The target is dicarbonyl and L-xylulose reductase.

Target sequence: MWSCWSGVQRAIEMIRGLEHLSYKERPRIGRAVAVALCKAGARVTALSRTAADLESLVRECPGIEPLCLDLADWDATEAAVGAAGPFELLVNNAAVAMLQPFLQVTREAVKRSFDVNFRAVLHVSQIVARQMIAQGLPGAIVNVSSQASQRALRDHAVYCSTKSALDMLSKVMAMELGPHKIRVNTVNPTVVMTDMGRINWSDPQKSAAMINRIPLGKFAEVDDVVNSILFLLSDKSAMTTGSSLMVDGGFLVS

Starting nanobody, numbered sequentially along the chain: QVQLVETGGGLVQTGGSLRLSCKASGRTSDIFIMGWFRQAPGKERDFVAKIGVRNGRTTYADSVKGRFTISRDNASNMVYLLMNNLKPEDTAVYYCAALDWRFVTLSGPGEFTYWGQGTQVTVSS

This is the structural model for those sequences.
Amino acid sequence: MWSCWSGVQRAIEMIRGLEHLSYKERPRIGRAVAVALCKAGARVTALSRTAADLESLVRECPGIEPLCLDLADWDATEAAVGAAGPFELLVNNAAVAMLQPFLQVTREAVKRSFDVNFRAVLHVSQIVARQMIAQGLPGAIVNVSSQASQRALRDHAVYCSTKSALDMLSKVMAMELGPHKIRVNTVNPTVVMTDMGRINWSDPQKSAAMINRIPLGKFAEVDDVVNSILFLLSDKSAMTTGSSLMVDGGFLVS
Amino acid sequence: QVQLVETGGGLVQTGGSLRLSCKASGRTSDIFIMGWFRQAPGKERDFVAKIGVRNGRTTYADSVKGRFTISRDNASNMVYLLMNNLKPEDTAVYYCAALDWRFVTLSGPGEFTYWGQGTQVTVSS
Repeated sequence: MWSCWSGVQRAIEMIRGLEHLSYKERPRIGRAVAVALCKAGARVTALSRTAADLESLVRECPGIEPLCLDLADWDATEAAVGAAGPFELLVNNAAVAMLQPFLQVTREAVKRSFDVNFRAVLHVSQIVARQMIAQGLPGAIVNVSSQASQRALRDHAVYCSTKSALDMLSKVMAMELGPHKIRVNTVNPTVVMTDMGRINWSDPQKSAAMINRIPLGKFAEVDDVVNSILFLLSDKSAMTTGSSLMVDGGFLVS
Repeated sequence: QVQLVETGGGLVQTGGSLRLSCKASGRTSDIFIMGWFRQAPGKERDFVAKIGVRNGRTTYADSVKGRFTISRDNASNMVYLLMNNLKPEDTAVYYCAALDWRFVTLSGPGEFTYWGQGTQVTVSS
């Protein structure tokens, strides 16, 4: 259990749902991370575009501080995240997945996907990293990526590209921020058994075909991803930076 | 823009005490650290103490540790330096300074962003 965080350590998480139905798992993971951090004793600021989601989250854990914001607005983001800081922990979990066959990829899908999956992460990370350096305290950043950063998927040309870019950005951040005792890592999950994941994989033949390719023989649960994120944020991973942690039961290597 | 105004300087005997005050005004929302520096005649400016405006964490120069206390009142945007057991070598112009997180670089916080005009502290024998 990750109960060693005091009420002094401050965390911010970007909780932004995926706009495509097949990727609704990301809002559930982000919510679960925020609740887990709150229960572990961190002061959590949860950032989302959706006020109702934030209201629901605060009802579940009243200690969570909501920040309702559209990350596409650069100046508003700078002002709001700046005013809410400083932070010692950052989780970048916002993503969109606009799935299109390669020859049908639109200008709008490219712009939107990179604005959310890459640029917003870069911008919020710059703000929070400057705050960490200003305070002179150790920090930790986890970028929630995907196994899709390393594996081609049909209709995922833009999504895969944004996640590959995020993995490389994370390595550069680790290199440059390491002298300030700031660690940066990615978590790269695959299929996660949320309520929607259970519905999508309820066909026994389809489920068996996928599970047969997973060395650990089962789909991941939300808590499997949350526990990996908490580990990478904690002092127990003090020598881990610049890494990408696959949370896929070995799927990527099979 | 942030303005810093120091008050509380003066003449005091060795072993005495003074409390310096610094009021920050203007756009203070991005100020994360406030601190005190001092400059004796013919010498370079030296760090004295700093405090995290939001987390309250303090850092002191070795020469003042145990004798000086920095504190803050965020409701009034005030930072204080309580100087006890003053010595003649503490004689200097004392400057309040503030650090805006937006100007931090990979080389660290660097120099503080805003500076007051200073207040004279003179410790007589």

All structures and binding effects below come from a prediction model, not from laboratory measurement.

## Design 1

The binder mutations are phenylalanine 32 to isoleucine in CDR1 and arginine 54 to threonine in CDR2. Predicted binding is much looser than for the starting baseline.

In the baseline, Phe32 rests on the target's Gly85, Pro86 and Gln131. Binder Arg54 also lies against Gly85 and Pro86, and hydrogen bonds to the target backbone at Ala83 and Gly85. The variant has no reliable pose. Shortening both side chains may loosen the hold on this target loop.

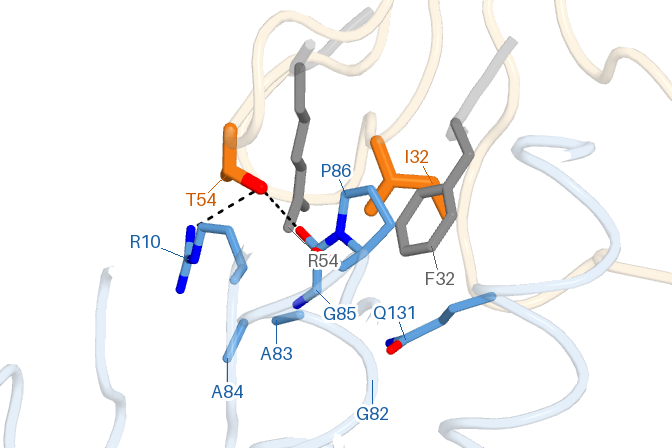
Arginine 54 to threonine and phenylalanine 32 to isoleucine near target Gly85, Pro86 and Gln131, with old side chains gray, new ones orange and target residues blue. These views use one predicted model apiece and draw its polar contacts as dashes; the description keeps to bonds found in a majority of the models.

## Design 2

With glycine 108 to serine and glycine 110 to aspartate in CDR3, the variant looks like a far worse binder in the model.

Gly108 only grazes the target's Ile133 and His180, and Gly110 has no lasting contact, so the contacts do not explain why the variant cannot be placed with confidence. Glycine permits unusual backbone angles, which this loop may need at position 110.

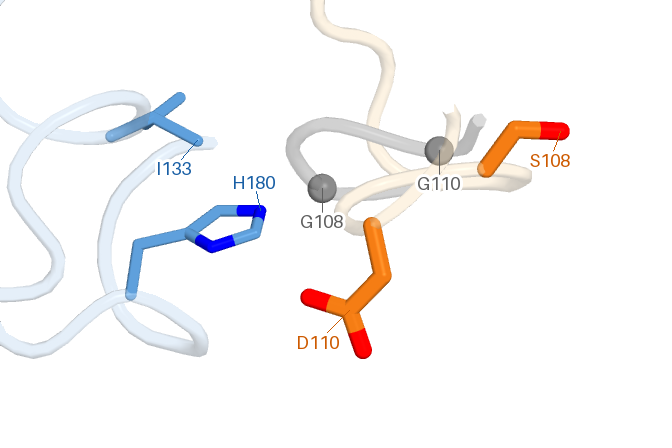
Glycine 108 to serine and glycine 110 to aspartate, overlaid on the baseline pose near target Ile133 and His180.

## Design 3

Following arginine 54 to asparagine and asparagine 55 to aspartate, the nanobody is expected to bind less tightly.

Asn54 keeps the backbone hydrogen bonds and packing of Arg54, and removes a positive charge that sat near the target's Arg10. However, Asp55 puts a negative charge near the target's Glu88, and binder Leu99 loses its packing on target Ala134. Repulsion and lost packing may outweigh the relief.

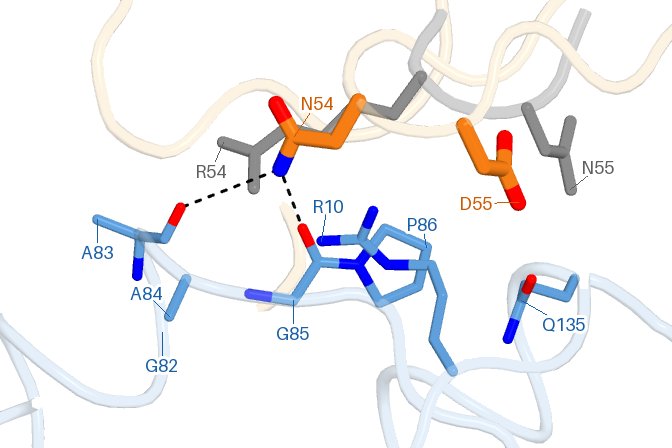
Arginine 54 to asparagine and asparagine 55 to aspartate near target Arg10, Ala83, Gly85 and Pro86.

## Design 4

Under leucine 106 to proline and serine 107 to histidine, the modelled interface becomes weaker.

Pro106 retains the backbone hydrogen bond to the target's His180 but gives up leucine's packing on target Glu176. His107, like the serine, only brushes His180. Binder Val104 also loses its backbone hydrogen bond to target Arg130. Proline's short, rigid ring probably cannot supply leucine's reach.

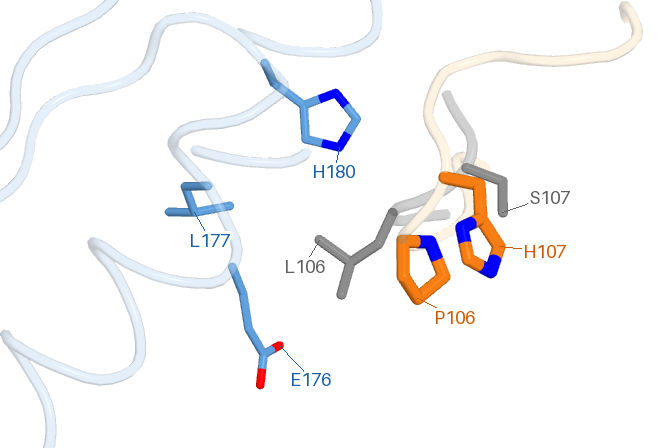
Leucine 106 to proline and serine 107 to histidine near target Glu176, Leu177 and His180.

## Design 5

This design combines phenylalanine 32 to tyrosine, arginine 54 to tyrosine, asparagine 55 to valine and leucine 106 to glutamine. Predicted affinity falls sharply.

No dependable pose emerges. The mutations disturb both the contacts around the target's Pro86 and the packing on its Glu176, so no single one can be blamed.

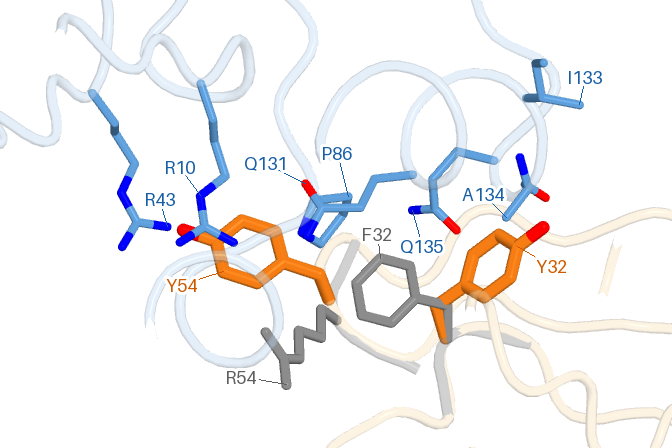
Arginine 54 to tyrosine and phenylalanine 32 to tyrosine, overlaid on the baseline pose near target Arg10, Pro86 and Gln131.

## Design 6

The mutations are phenylalanine 32 to leucine and arginine 57 to histidine. The model suggests tighter binding, and this becomes the baseline.

Leu32 keeps the packing on the target's Pro86 and Gln131, though not Gly85. His57 gives up arginine's salt bridge to target Glu88 and only skims target Leu137. Binder Arg54 loses its hydrogen bond to Ala83, and binder Trp101 its packing on the target's Glu78. These losses do not explain the gain, although smaller side chains might let the loops settle more comfortably.

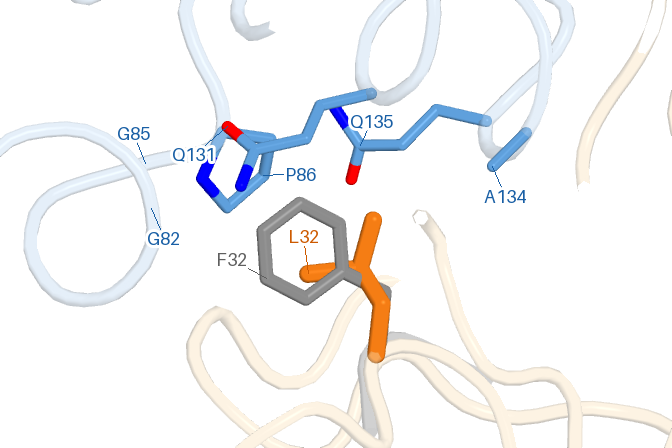
Phenylalanine 32 to leucine near target Gly85, Pro86 and Gln131.

## Design 7

With leucine 99 to isoleucine and serine 107 to tryptophan in CDR3, the variant looks like a worse binder in the prediction.

Leu99 packs against the target's Ala134, whereas Ile99 hardly reaches it here. Trp107 loses serine's light touch on target His180 and finds no steady partner. A large ring with nothing to bury against may unsettle the loop.

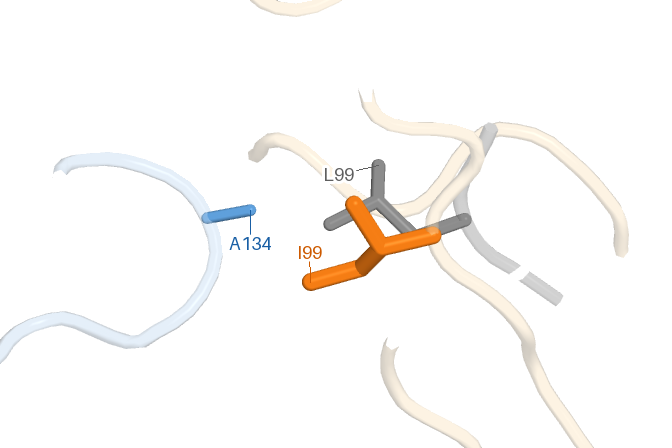
Leucine 99 to isoleucine beside target Ala134.

## Design 8

Following isoleucine 33 to valine in CDR1 and phenylalanine 112 to tyrosine in CDR3, the nanobody is expected to bind more tightly. Both mutations enter the baseline.

Ile33 makes only marginal contact with the target's Ala134 and Gln135 in the preceding baseline, while Val33 packs on both. The smaller side chain may let CDR1 sit closer to this helix end. Position 112 has no stable target contact either way, though an indirect contribution remains possible.

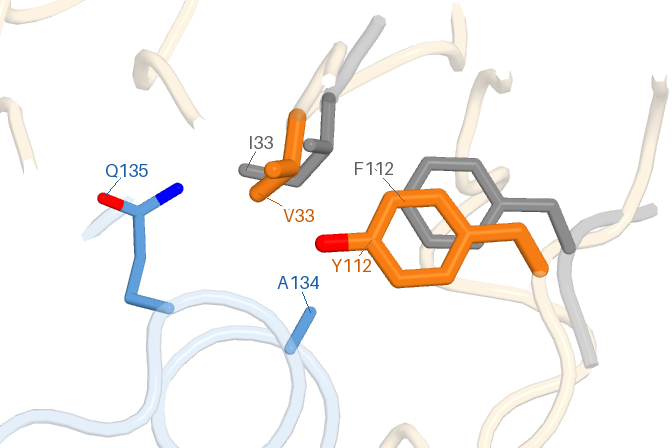
Isoleucine 33 to valine and phenylalanine 112 to tyrosine, with target Ala134 and Gln135.

## Design 9

Under asparagine 55 to aspartate and serine 107 to threonine, the computed interface becomes weaker.

Asp55 keeps asparagine's hydrogen bond to the target's Gln135 and adds packing and a salt bridge with target Arg10. Thr107 loses the faint contact with target His180, and binder Val104 loses its backbone hydrogen bond to target Arg130. The salt bridge may not repay the cost of desolvating a charge, or the cost may lie in CDR3.

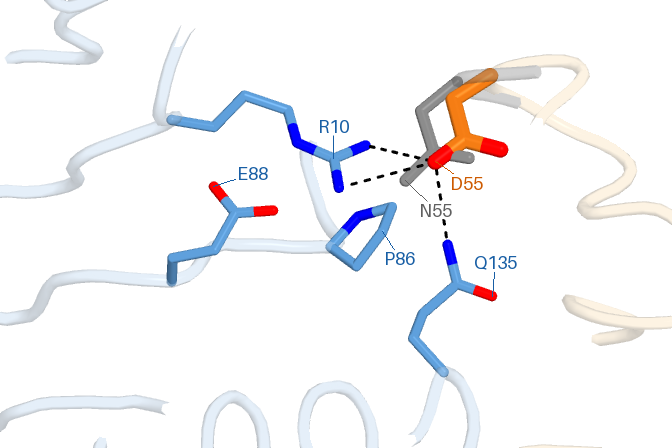
Asparagine 55 to aspartate near target Arg10, Glu88 and Gln135.

## Design 10

This design combines leucine 32 to phenylalanine, histidine 57 to arginine, glycine 108 to serine and glutamate 111 to glutamine. Predicted affinity is greatly diminished.

The baseline's Leu32 sits on the target's Pro86 and Gln131, and its His57 now packs on target Leu137. The variant has no trustworthy pose. Undoing design 6 may contribute, but the starting nanobody docks with Phe32 and Arg57, so that is unlikely to be the whole explanation.

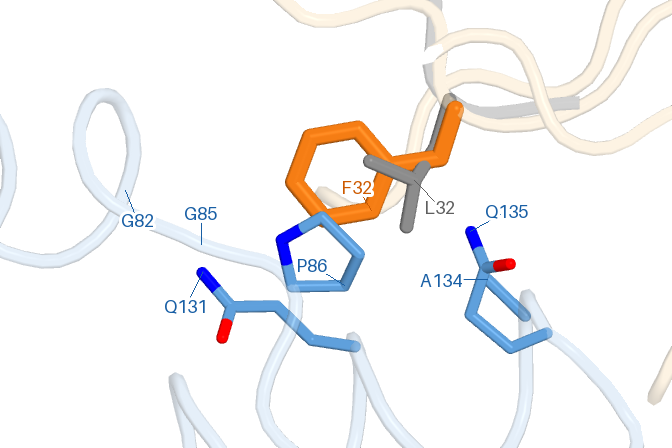
Leucine 32 to phenylalanine near target Gly85, Pro86 and Gln131.

## Design 11

The mutations, all in CDR3, are leucine 99 to isoleucine, glycine 108 to serine, proline 109 to arginine and glutamate 111 to asparagine. Modelled binding is tighter, and all four carry forward.

Ile99 packs on the target's Ala134 this time, as leucine did. Ser108 only brushes target His180, Arg109 loses proline's slight contact with target Ile133 and Ala134, and Asn111 just reaches Ile133. Binder Val104 loses its backbone hydrogen bond to target Arg130. The contacts give no clear reason for the gain, which may reflect loop shape or charge. Ile99 and Ser108 both appear in earlier, poorer designs, so their surroundings seem to matter.

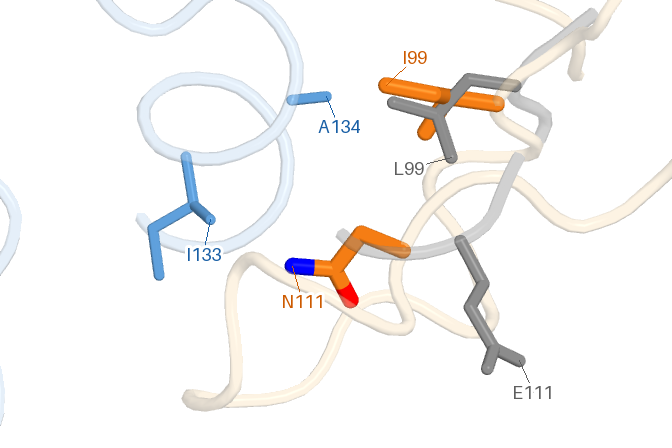
Leucine 99 to isoleucine and glutamate 111 to asparagine near target Ile133 and Ala134.

## Design 12

With histidine 57 to arginine and isoleucine 99 to leucine, the variant looks like a worse binder in the model.

Arg57 keeps histidine's packing on the target's Leu137, regains the salt bridge to its Glu88 and adds a hydrogen bond to the backbone of its Val8. Leu99 packs on target Ala134 just as Ile99 does. The contacts do not account for the decline, though fixing a long, flexible arginine in place may cost more than its bonds return.

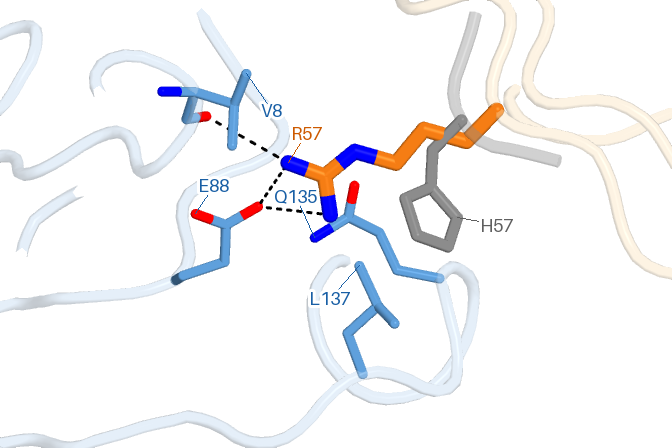
Histidine 57 to arginine near target Val8, Glu88 and Leu137.

## Design 13

Following lysine 50 to arginine, arginine 54 to serine, valine 104 to tryptophan and serine 108 to glycine, the nanobody is expected to bind far less tightly.

In the baseline, binder Lys50 hydrogen bonds to the target backbone at Gln135, and Arg54 does so at Gly82 and Gly85. Binder Val104 lies against the target's Arg130 and Ile133. The model cannot place the variant reliably. Serine may be too short to replace arginine, and tryptophan too bulky for the valine site.

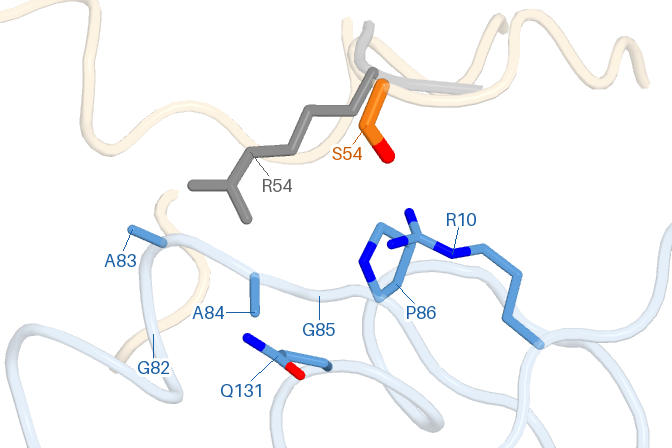
Arginine 54 to serine, overlaid on the baseline pose near target Gly82, Ala83, Gly85 and Pro86.

## Design 14

Under arginine 54 to glutamate, tryptophan 101 to histidine, arginine 102 to glutamate and leucine 106 to asparagine, the predicted interface becomes much weaker.

No convincing pose remains. The baseline's Trp101 spreads across the target's Glu78, Gly82, Ile127, Arg130 and Gln131, a surface histidine probably cannot cover. Glu54 cannot donate arginine's side-chain hydrogen bonds, and Asn106 replaces the nonpolar group on target Glu176. Binder Arg102 is only peripheral, grazing Arg130.

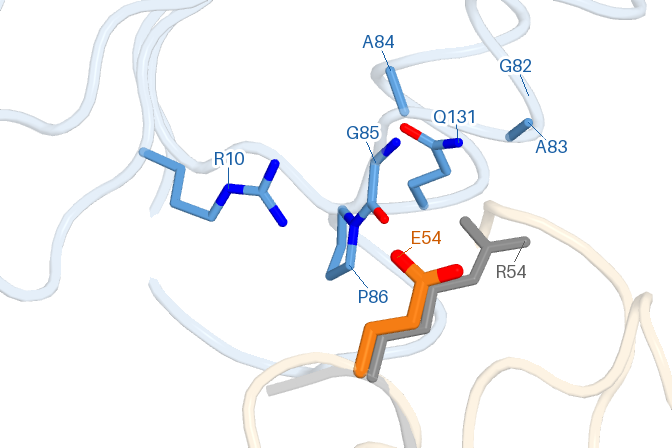
Arginine 54 to glutamate, overlaid on the baseline pose near target Gly82, Ala83, Gly85 and Pro86.

## Design 15

This design combines leucine 32 to tyrosine, valine 33 to isoleucine, threonine 105 to tyrosine and leucine 106 to phenylalanine. Predicted affinity drops steeply.

The baseline's Leu32, Val33 and Leu106 pack on the target's Pro86, Gln135 and Glu176 respectively, while binder Thr105 skims target Ile133. Every replacement is larger, so crowding is a plausible reason why the variant finds no secure pose.

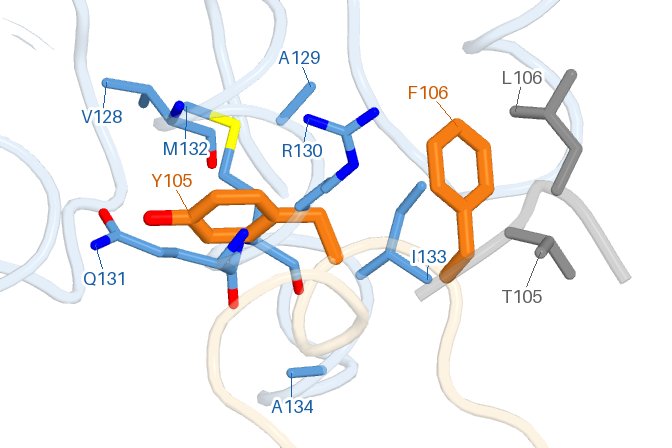
Leucine 106 to phenylalanine and threonine 105 to tyrosine, overlaid on the baseline pose near target Arg130, Ile133 and Ala134.

## The resulting nanobody

Design 11 is the best overall, with a confidently modelled interface and far better predicted binding than the start. It carries the mutations of designs 6, 8 and 11.

Final sequence: QVQLVETGGGLVQTGGSLRLSCKASGRTSDILVMGWFRQAPGKERDFVAKIGVRNGHTTYADSVKGRFTISRDNASNMVYLLMNNLKPEDTAVYYCAAIDWRFVTLSSRGNYTYWGQGTQVTVSS

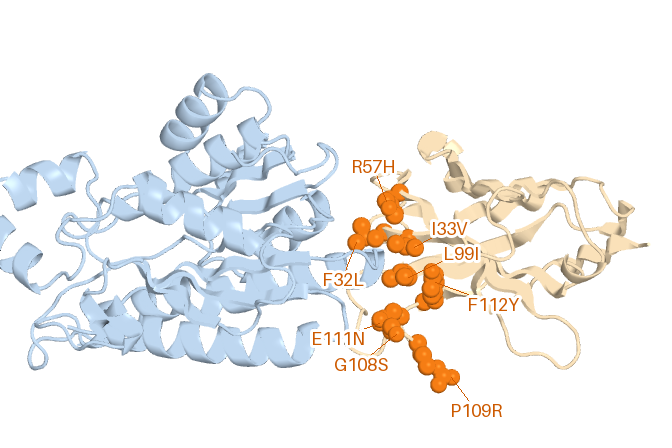
The whole final complex, with the target pale blue, the binder pale orange and side chains that differ from the start as orange spheres.

## What the predictions favor

Mutations were always made in groups, so preferences at individual positions are inferences.

In CDR3, the predictions favor keeping the broad aromatic ring of Trp101 across the target helices bearing Glu78 and Gly82, and Ile127, Arg130 and Gln131. Modest aliphatic side chains complete the packing: binder Ile99 on target Ala134, Val104 on Arg130 and Ile133, and Leu106 on Glu176, with a backbone hydrogen bond to His180.

In CDR1, they favor compact nonpolar residues, with Leu32 on the target's Pro86 and Gln131, and Val33 on its Gln135. In CDR2, they favor hydrogen bond donors: Arg54 for the target backbone at Gly82 and Gly85, and Lys50 and Asn55 for target Gln135. Binder His57 suits the target's Leu137.

Every design that replaces binder Arg54, Leu106 or Ser107 is predicted to bind worse, as is every design with tyrosine at 32 or aspartate at 55. The predictions also discourage extra bulk at the packing sites, and salt bridges to the target's Arg10 or Glu88 bring no evident reward.